# Mutating a minibinder against an Actinomycetota thioesterase

The starting design is a 70-residue minibinder modelled against a thioesterase from Actinomycetota.

Target sequence: MSGQVRTTIGVRWADLDALGHVNNATFLTYLEEARDAFMRQTLGDVFLDMVIVRIEIDYRAEIPAGTSNVEVTCALESIGTSSIRTREQILLPDGTVAAEAMTVAVVRDREARTSRPWTDDERSALGSIDT

Starting binder: MEFVYELEEPEFTVDIYQTPDGTLRVDVYPNKPDDDELLLTIKVDPDESNLERIAEQAIKAGREIKRQLR

Predicted structure:
């Protein structure tokens, strides 16, 4: 759907901790891939001007050794003046939610390196997916 | 919500609270002068009772988020 990105990510041996589960920090790497895909799909090159300012994450289940792939989703939750809030999930093959996150990202003026308001075109692009 | 643990590292401070719903809330703050805004909040199932391990994992998560920032 245009309001959500779903990405399949392969679980690599290097992603596992000493206990044989995907490292909690790596969950954030998986979320980053889906979030980047969402922002690129929605905003094109403006995604390169986005910075994360806050993440809330709920680690709900381990991703055990032997898991080949996970599904990672990112969907728009709300639009601020210079920011977006996205709802993100990592799903195991059986449909179990391994993690759920809420991320706030701001758009910045690349030259000034400060946040800036969305342009009318950018807000329109974001608003077309928030139905 | 009840504060139960803190771990301070050069890059981050981790505070752990027990929430009324029985989960742990783990807040990660960057250690910057005059800029201690909450960077990352993690919620953890209470079956994980080793607070030191939880805090150490939160530090690693904080480092990953900082790598994602620009």
């Amino acid at each position: 759907m245009s309001g959500q990105v779903r990405t399949t990510i392969g679980v690599r041996w290097a992603d596992l901790d000493a206990l044989g589960h995907v490292n909690n920090a790596t969950f954030l790497t998986y979320l980053e891939e889906a979030r980047d895909a969402f922002m690129r799909q929605t905003l094109g090159d403006v995604f390169l001007d986005m910075v994360i300012v806050r993440i809330e994450i709920d680690y709900r289940a381990e991703i055990p050794a032997g898991t080949s792939n996970v599904e990672v989703t990112c969907a728009l939750e709300s639009i601020g003046t210079s920011s977006i809030r996205t709802r993100e999930q990592i799903l195991l093959p059986d449909g179990t939610v391994a993690a759920e996150a809420m991320t706030v990202a701001v758009v910045r003026d690349r030259e000034a390196r400060t946040s800036r308001p969305w342009t009318d075109d950018e807000r329109s692009a974001l608003g077309s997916i928030d139905t | 919500m009840e504060f139960v643990y803190e771990l301070e590292e050069p890059e981050f401070t981790v505070d752990i609270y027990q929430t009324p719903d029985g989960t742990l809330r783990v807040d990660v703050y960057p250690n910057k002068p005059d800029d201690d805004e909450l960077l990352l909040t993690i919620k953890v199932d209470p079956d994980e009772s080793n607070l030191e391990r939880i805090a150490e994992q939160a530090i690693k998560a904080g480092r990953e988020i900082k790598r994602q920032l620009r």

The binder's fourth strand pairs with a target strand: L39, T41 and K43 make backbone hydrogen bonds to the target's I55, I57 and Y59. Alongside it, the binder's helix, including E64, I65, R67 and Q68, meets a target helix bearing L28, E32 and R35.

All structures and outcomes here come from computation, and no affinity is measured. Each mutant is compared with the parent sequence, meaning the best design up to that point. Mutations are always in the binder.

## K60→A/Q68→R

Would K60→A/Q68→R tighten or loosen the grip on the target?

Loosen it, the prediction says. K60 only grazes the target's A25, but Q68 hydrogen-bonds to the target's R35 and L28 backbone. Arginine may be repelled by R35, though the mutant has no reliable placement to confirm this.

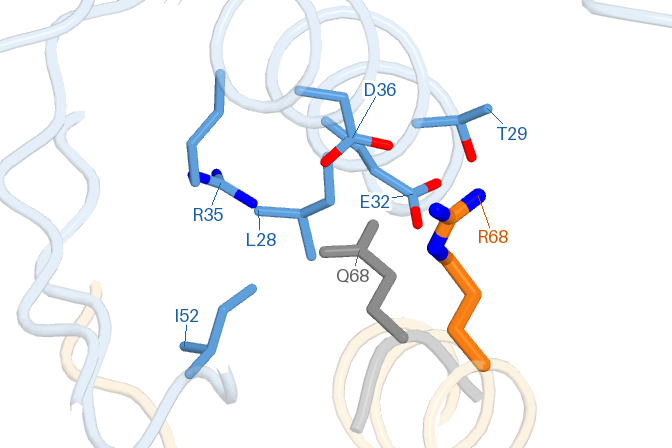
Q68→R laid onto the parent's pose near target L28, E32 and R35, with the old side chain gray, the new one orange and target residues blue. These views use one predicted model apiece and draw its polar contacts as dashes; the description keeps to bonds found in a majority of the models.

## Q68→I

Is the Q68→I mutant a stronger binder than the parent sequence?

No, it is predicted to be weaker. Its position on the target becomes uncertain. Isoleucine cannot make glutamine's side-chain hydrogen bonds, which probably help seat the helix.

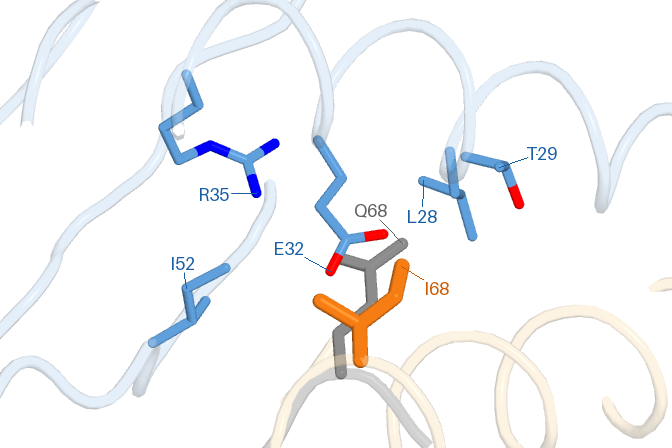
Q68→I beside target L28, E32 and R35.

## L38→M/E64→K/L69→Y

Does L38→M/E64→K/L69→Y outperform the parent sequence at binding?

No, it is expected to underperform badly. The leucines rest against the target's R54 and I52, while E64 hydrogen-bonds to its T29. Lysine could relieve E64's repulsion with the target's E32, yet no convincing complex emerges, and the mutations cannot be judged separately.

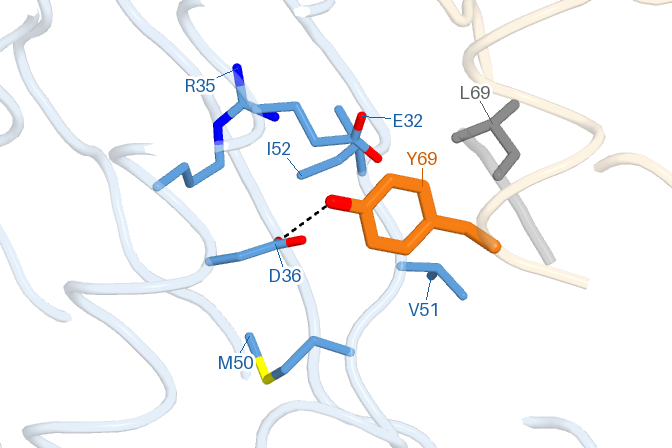
L69→Y near target V51 and I52.

## K43→R/K60→E

Would K43→R/K60→E be a gain or a loss for binding?

A predicted gain, and both mutations enter the parent sequence. R43 adds a salt bridge to the target's D58 and keeps the backbone bond to I57, though the one to Y59 drops out in this model. E60, like K60, just brushes the target's A25. The salt bridge is a plausible cause, but neither mutation is tested alone.

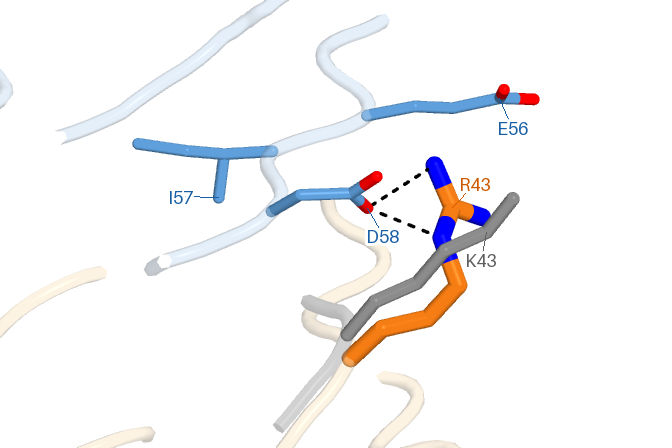
K43→R beside target E56, I57 and D58.

## Q68→M

Would Q68→M tighten or loosen the grip?

The model expects it to loosen, and finds no dependable pose. Methionine resembles glutamine in reach but lacks the amide that bonds to the target's L28 backbone and R35, suggesting that shape alone is insufficient.

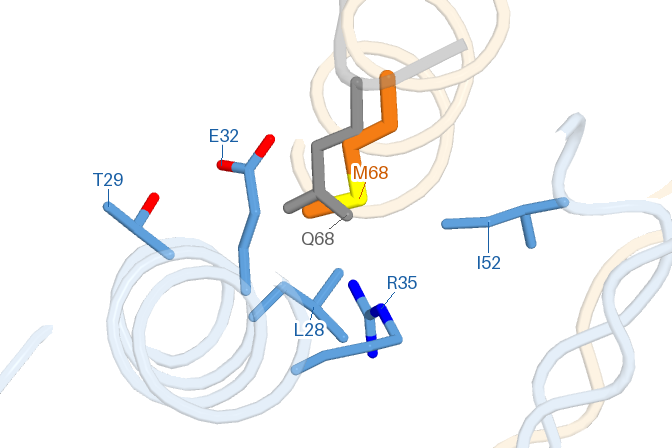
Q68→M near target L28, E32 and R35.

## L39→K/R53→E/E60→K

Is L39→K/R53→E/E60→K a stronger binder than the parent sequence?

No, it is computed to be much weaker, with its placement unresolved. The binder's L39 pairs by backbone with the target's I55, while its R53 and E60 skim the target's L19 and A25. These contacts do not reveal which charge change matters.

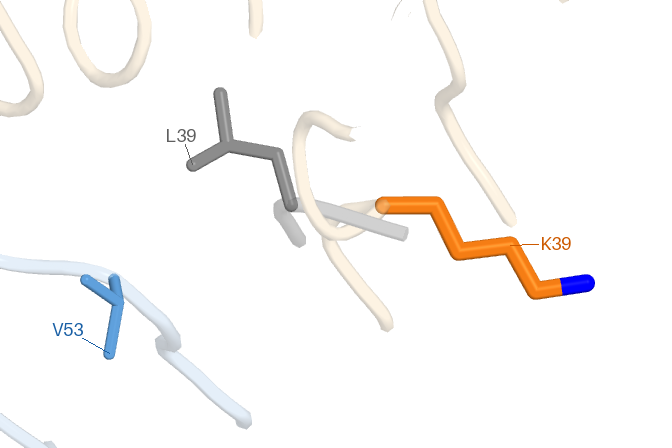
L39→K next to target V53.

## L39→D

Does L39→D outperform the parent sequence?

No, it underperforms in the prediction, and docking becomes doubtful. L39 bonds to the target's I55 through its backbone, but the side chain can still matter: aspartate is a poor strand former and may unsettle the pairing.

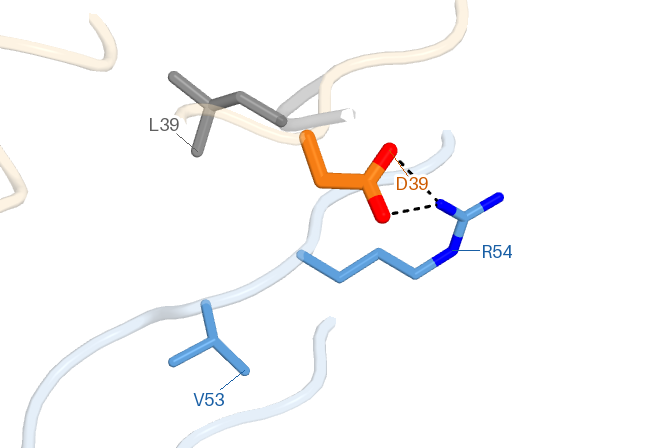
L39→D near target V53 and R54.

## L39→A/L40→M/T41→V

Would L39→A/L40→M/T41→V be a gain or a loss?

A large predicted loss, with no trustworthy pose. In the parent, this stretch pairs with the target's I55 and I57, L40 leans on I55, and T41 hydrogen-bonds to R54. Changing these neighbours together may disturb the strand, but no single mutation can be blamed.

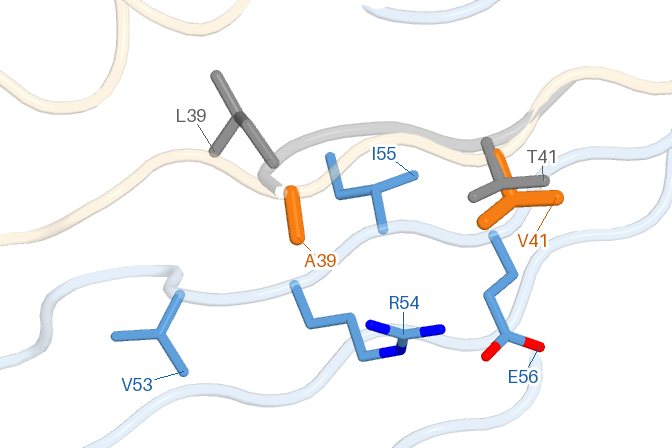
T41→V and L39→A along target V53, R54, I55 and E56.

## L39→V/Q57→L/E64→R/L69→F

Would L39→V/Q57→L/E64→R/L69→F tighten or loosen the grip?

Loosen it greatly, according to the model, which cannot settle on an arrangement. The mutations affect the strand pairing, a faint touch on the target's N24, and helix contacts with its T29 and I52. Again a positive residue at 64 and a ring at 69 appear together, so their effects remain entangled.

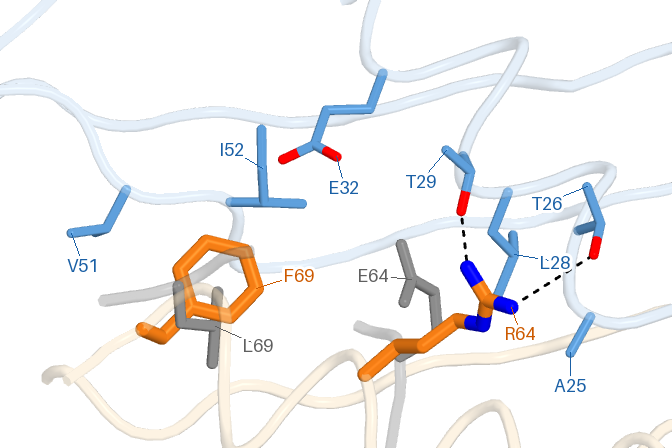
E64→R and L69→F near target T29, E32 and I52.

## R67→S

Is R67→S a stronger binder than the parent sequence?

No, weaker binding is predicted. R67 forms a salt bridge with the target's E32, whereas the short, neutral serine makes no lasting contact. Losing that charge pair is the likely reason.

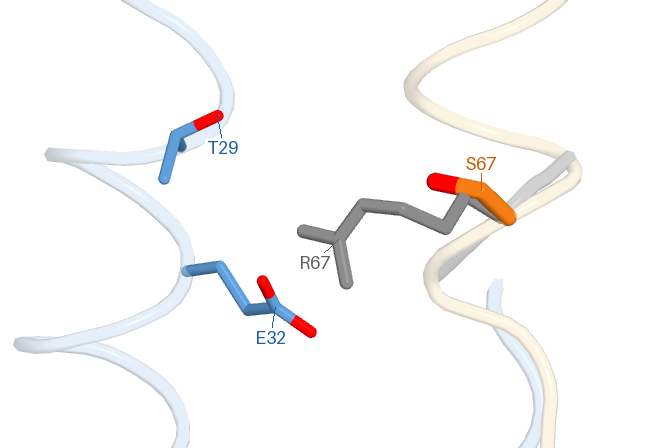
R67→S opposite target T29 and E32.

## A61→Y

Does A61→Y outperform the parent sequence?

No, it is expected to fall far short and has no credible pose. A61 lightly touches the target's A25 and L28, and a broad, rigid ring may not fit that space.

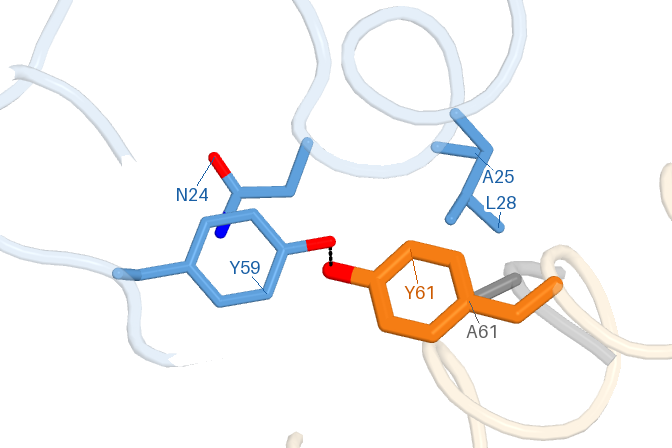
A61→Y among target N24, A25, L28 and Y59.

## V44→Q

Would V44→Q be a gain or a loss?

A computed gain, so Q44 joins the parent sequence. Valine has no consistent contact, while the longer glutamine lies against the target's Y59, probably extending the interface at the strand's end.

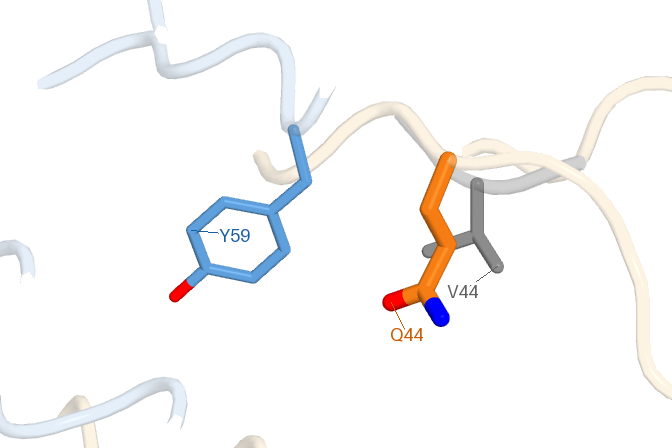
V44→Q beside target Y59.

## T41→I/Q68→M

Would T41→I/Q68→M tighten or loosen the grip?

Loosen it, by prediction. I41 keeps the backbone pairing but loses the hydrogen bond to the target's R54, and the binder's L38 also loses touch with R54. M68 sits against the target's L28 and E32 without glutamine's hydrogen bonds. Since Q68→M alone also fares worse, it is the likelier cause.

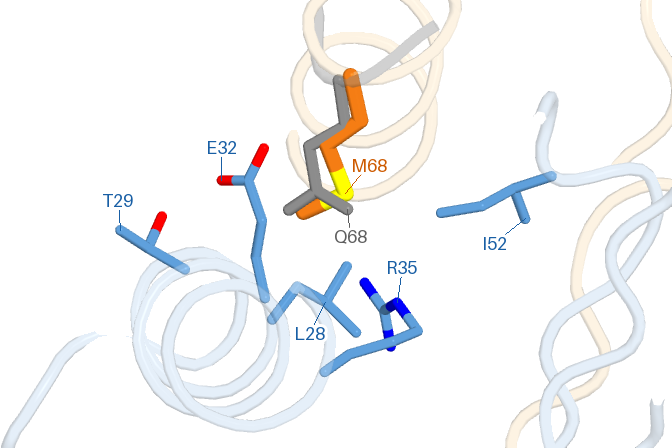
Q68→M against target L28, E32 and R35.

## R43→S/Q44→N/R67→F

Is R43→S/Q44→N/R67→F a stronger binder than the parent sequence?

No, it is modelled as far weaker, and its position is unclear. In this parent, R43 forms salt bridges with the target's E56 and D58, and R67 with its E32. Neither replacement can do so, and the shorter N44 may miss the target's Y59.

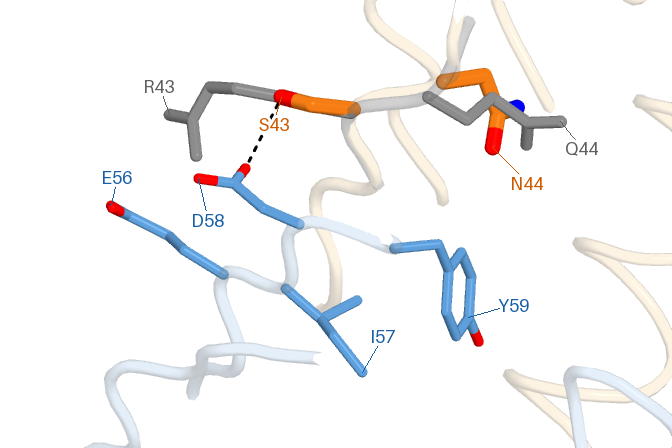
R43→S and Q44→N near target E56, D58 and Y59.

## L38→F/R43→E/I65→L/R67→Y

Does L38→F/R43→E/I65→L/R67→Y outperform the parent sequence?

No, it is predicted to do much worse, with no well-defined complex. Both arginines are gone, and E43 would face the target's acidic E56 and D58. Altered packing at 38, against the target's R54, and at 65, against its L28 and I55, may also contribute.

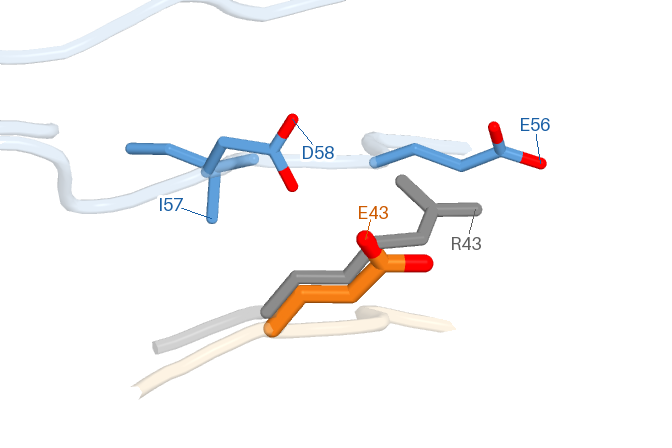
R43→E opposite target E56 and D58.

## E37→R/A61→Q/L69→M

Would E37→R/A61→Q/L69→M be a gain or a loss?

An expected gain, and all three are kept. Where alanine makes only light contact, Q61 nestles against the target's N24, A25 and L28 and hydrogen-bonds to its Y59. M69 meets the target's V51 instead of I52, and position 37 stays out of contact. Flexible, polar Q61 may fit where tyrosine does not, though its contribution is not isolated.

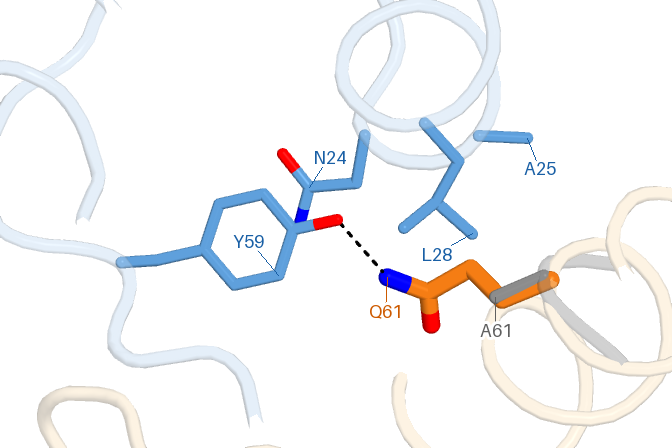
A61→Q among target N24, A25, L28 and Y59.

## P30→L/L39→I/T41→I/R70→Q

Would P30→L/L39→I/T41→I/R70→Q tighten or loosen the grip?

Tighten it, the model predicts, and all four carry forward. I39 and I41 preserve the backbone pairing, although the hydrogen bond to the target's R54 goes. Positions 30 and 70 make no persistent contact. Elsewhere, the binder's R25 no longer sits near the like-charged R54, Q61 adds packing against the target's Y59, and M69 leaves its V51. Isoleucine's preference for strands may help, but the credit cannot be divided.

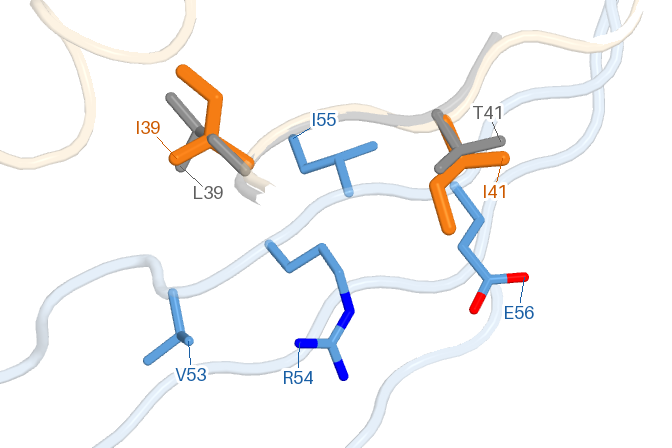
T41→I and L39→I along target V53, R54, I55 and E56.

## The resulting design

This last mutant is the overall best, with a confidently modelled interface and predicted binding far better than the start's.

Final binder: MEFVYELEEPEFTVDIYQTPDGTLRVDVYLNKPDDDRLILIIRQDPDESNLERIAEQAIEQGREIKRQMQ

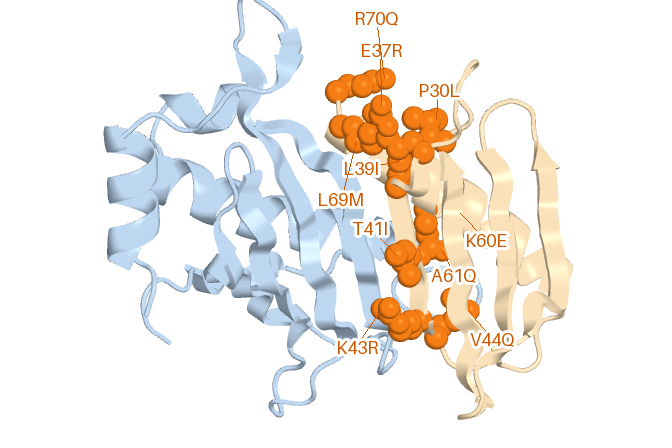
The final complex, with the target pale blue, the binder pale orange and side chains that differ from the start as orange spheres.

## What does this target want from a binder?

The predictions favor a strand that pairs with the target's I55, I57 and Y59. The best design uses isoleucine at binder positions 39 and 41, hydrophobic L38, L40 and I42 for packing, and R43 facing the target's acidic E56 and D58. Glutamine at 44 helps when introduced, although its Y59 contact is absent from the final model.

On the binder's helix, they favor Q68 for hydrogen bonds to the target's L28 backbone and R35, and R67 for the salt bridge to its E32. Q61 reaches the target's Y59, while I65 and M69 supply nonpolar contact with its L28, I55 and I52. E64 remains near the like-charged E32, but neither mutant that reverses its charge improves.

The predictions disfavor aspartate at 39, tyrosine at 61, serine at 67 and hydrophobic replacements for Q68. Removing the positive charge at 43 or placing a ring at 69 also looks risky, though that evidence comes only from combined mutations.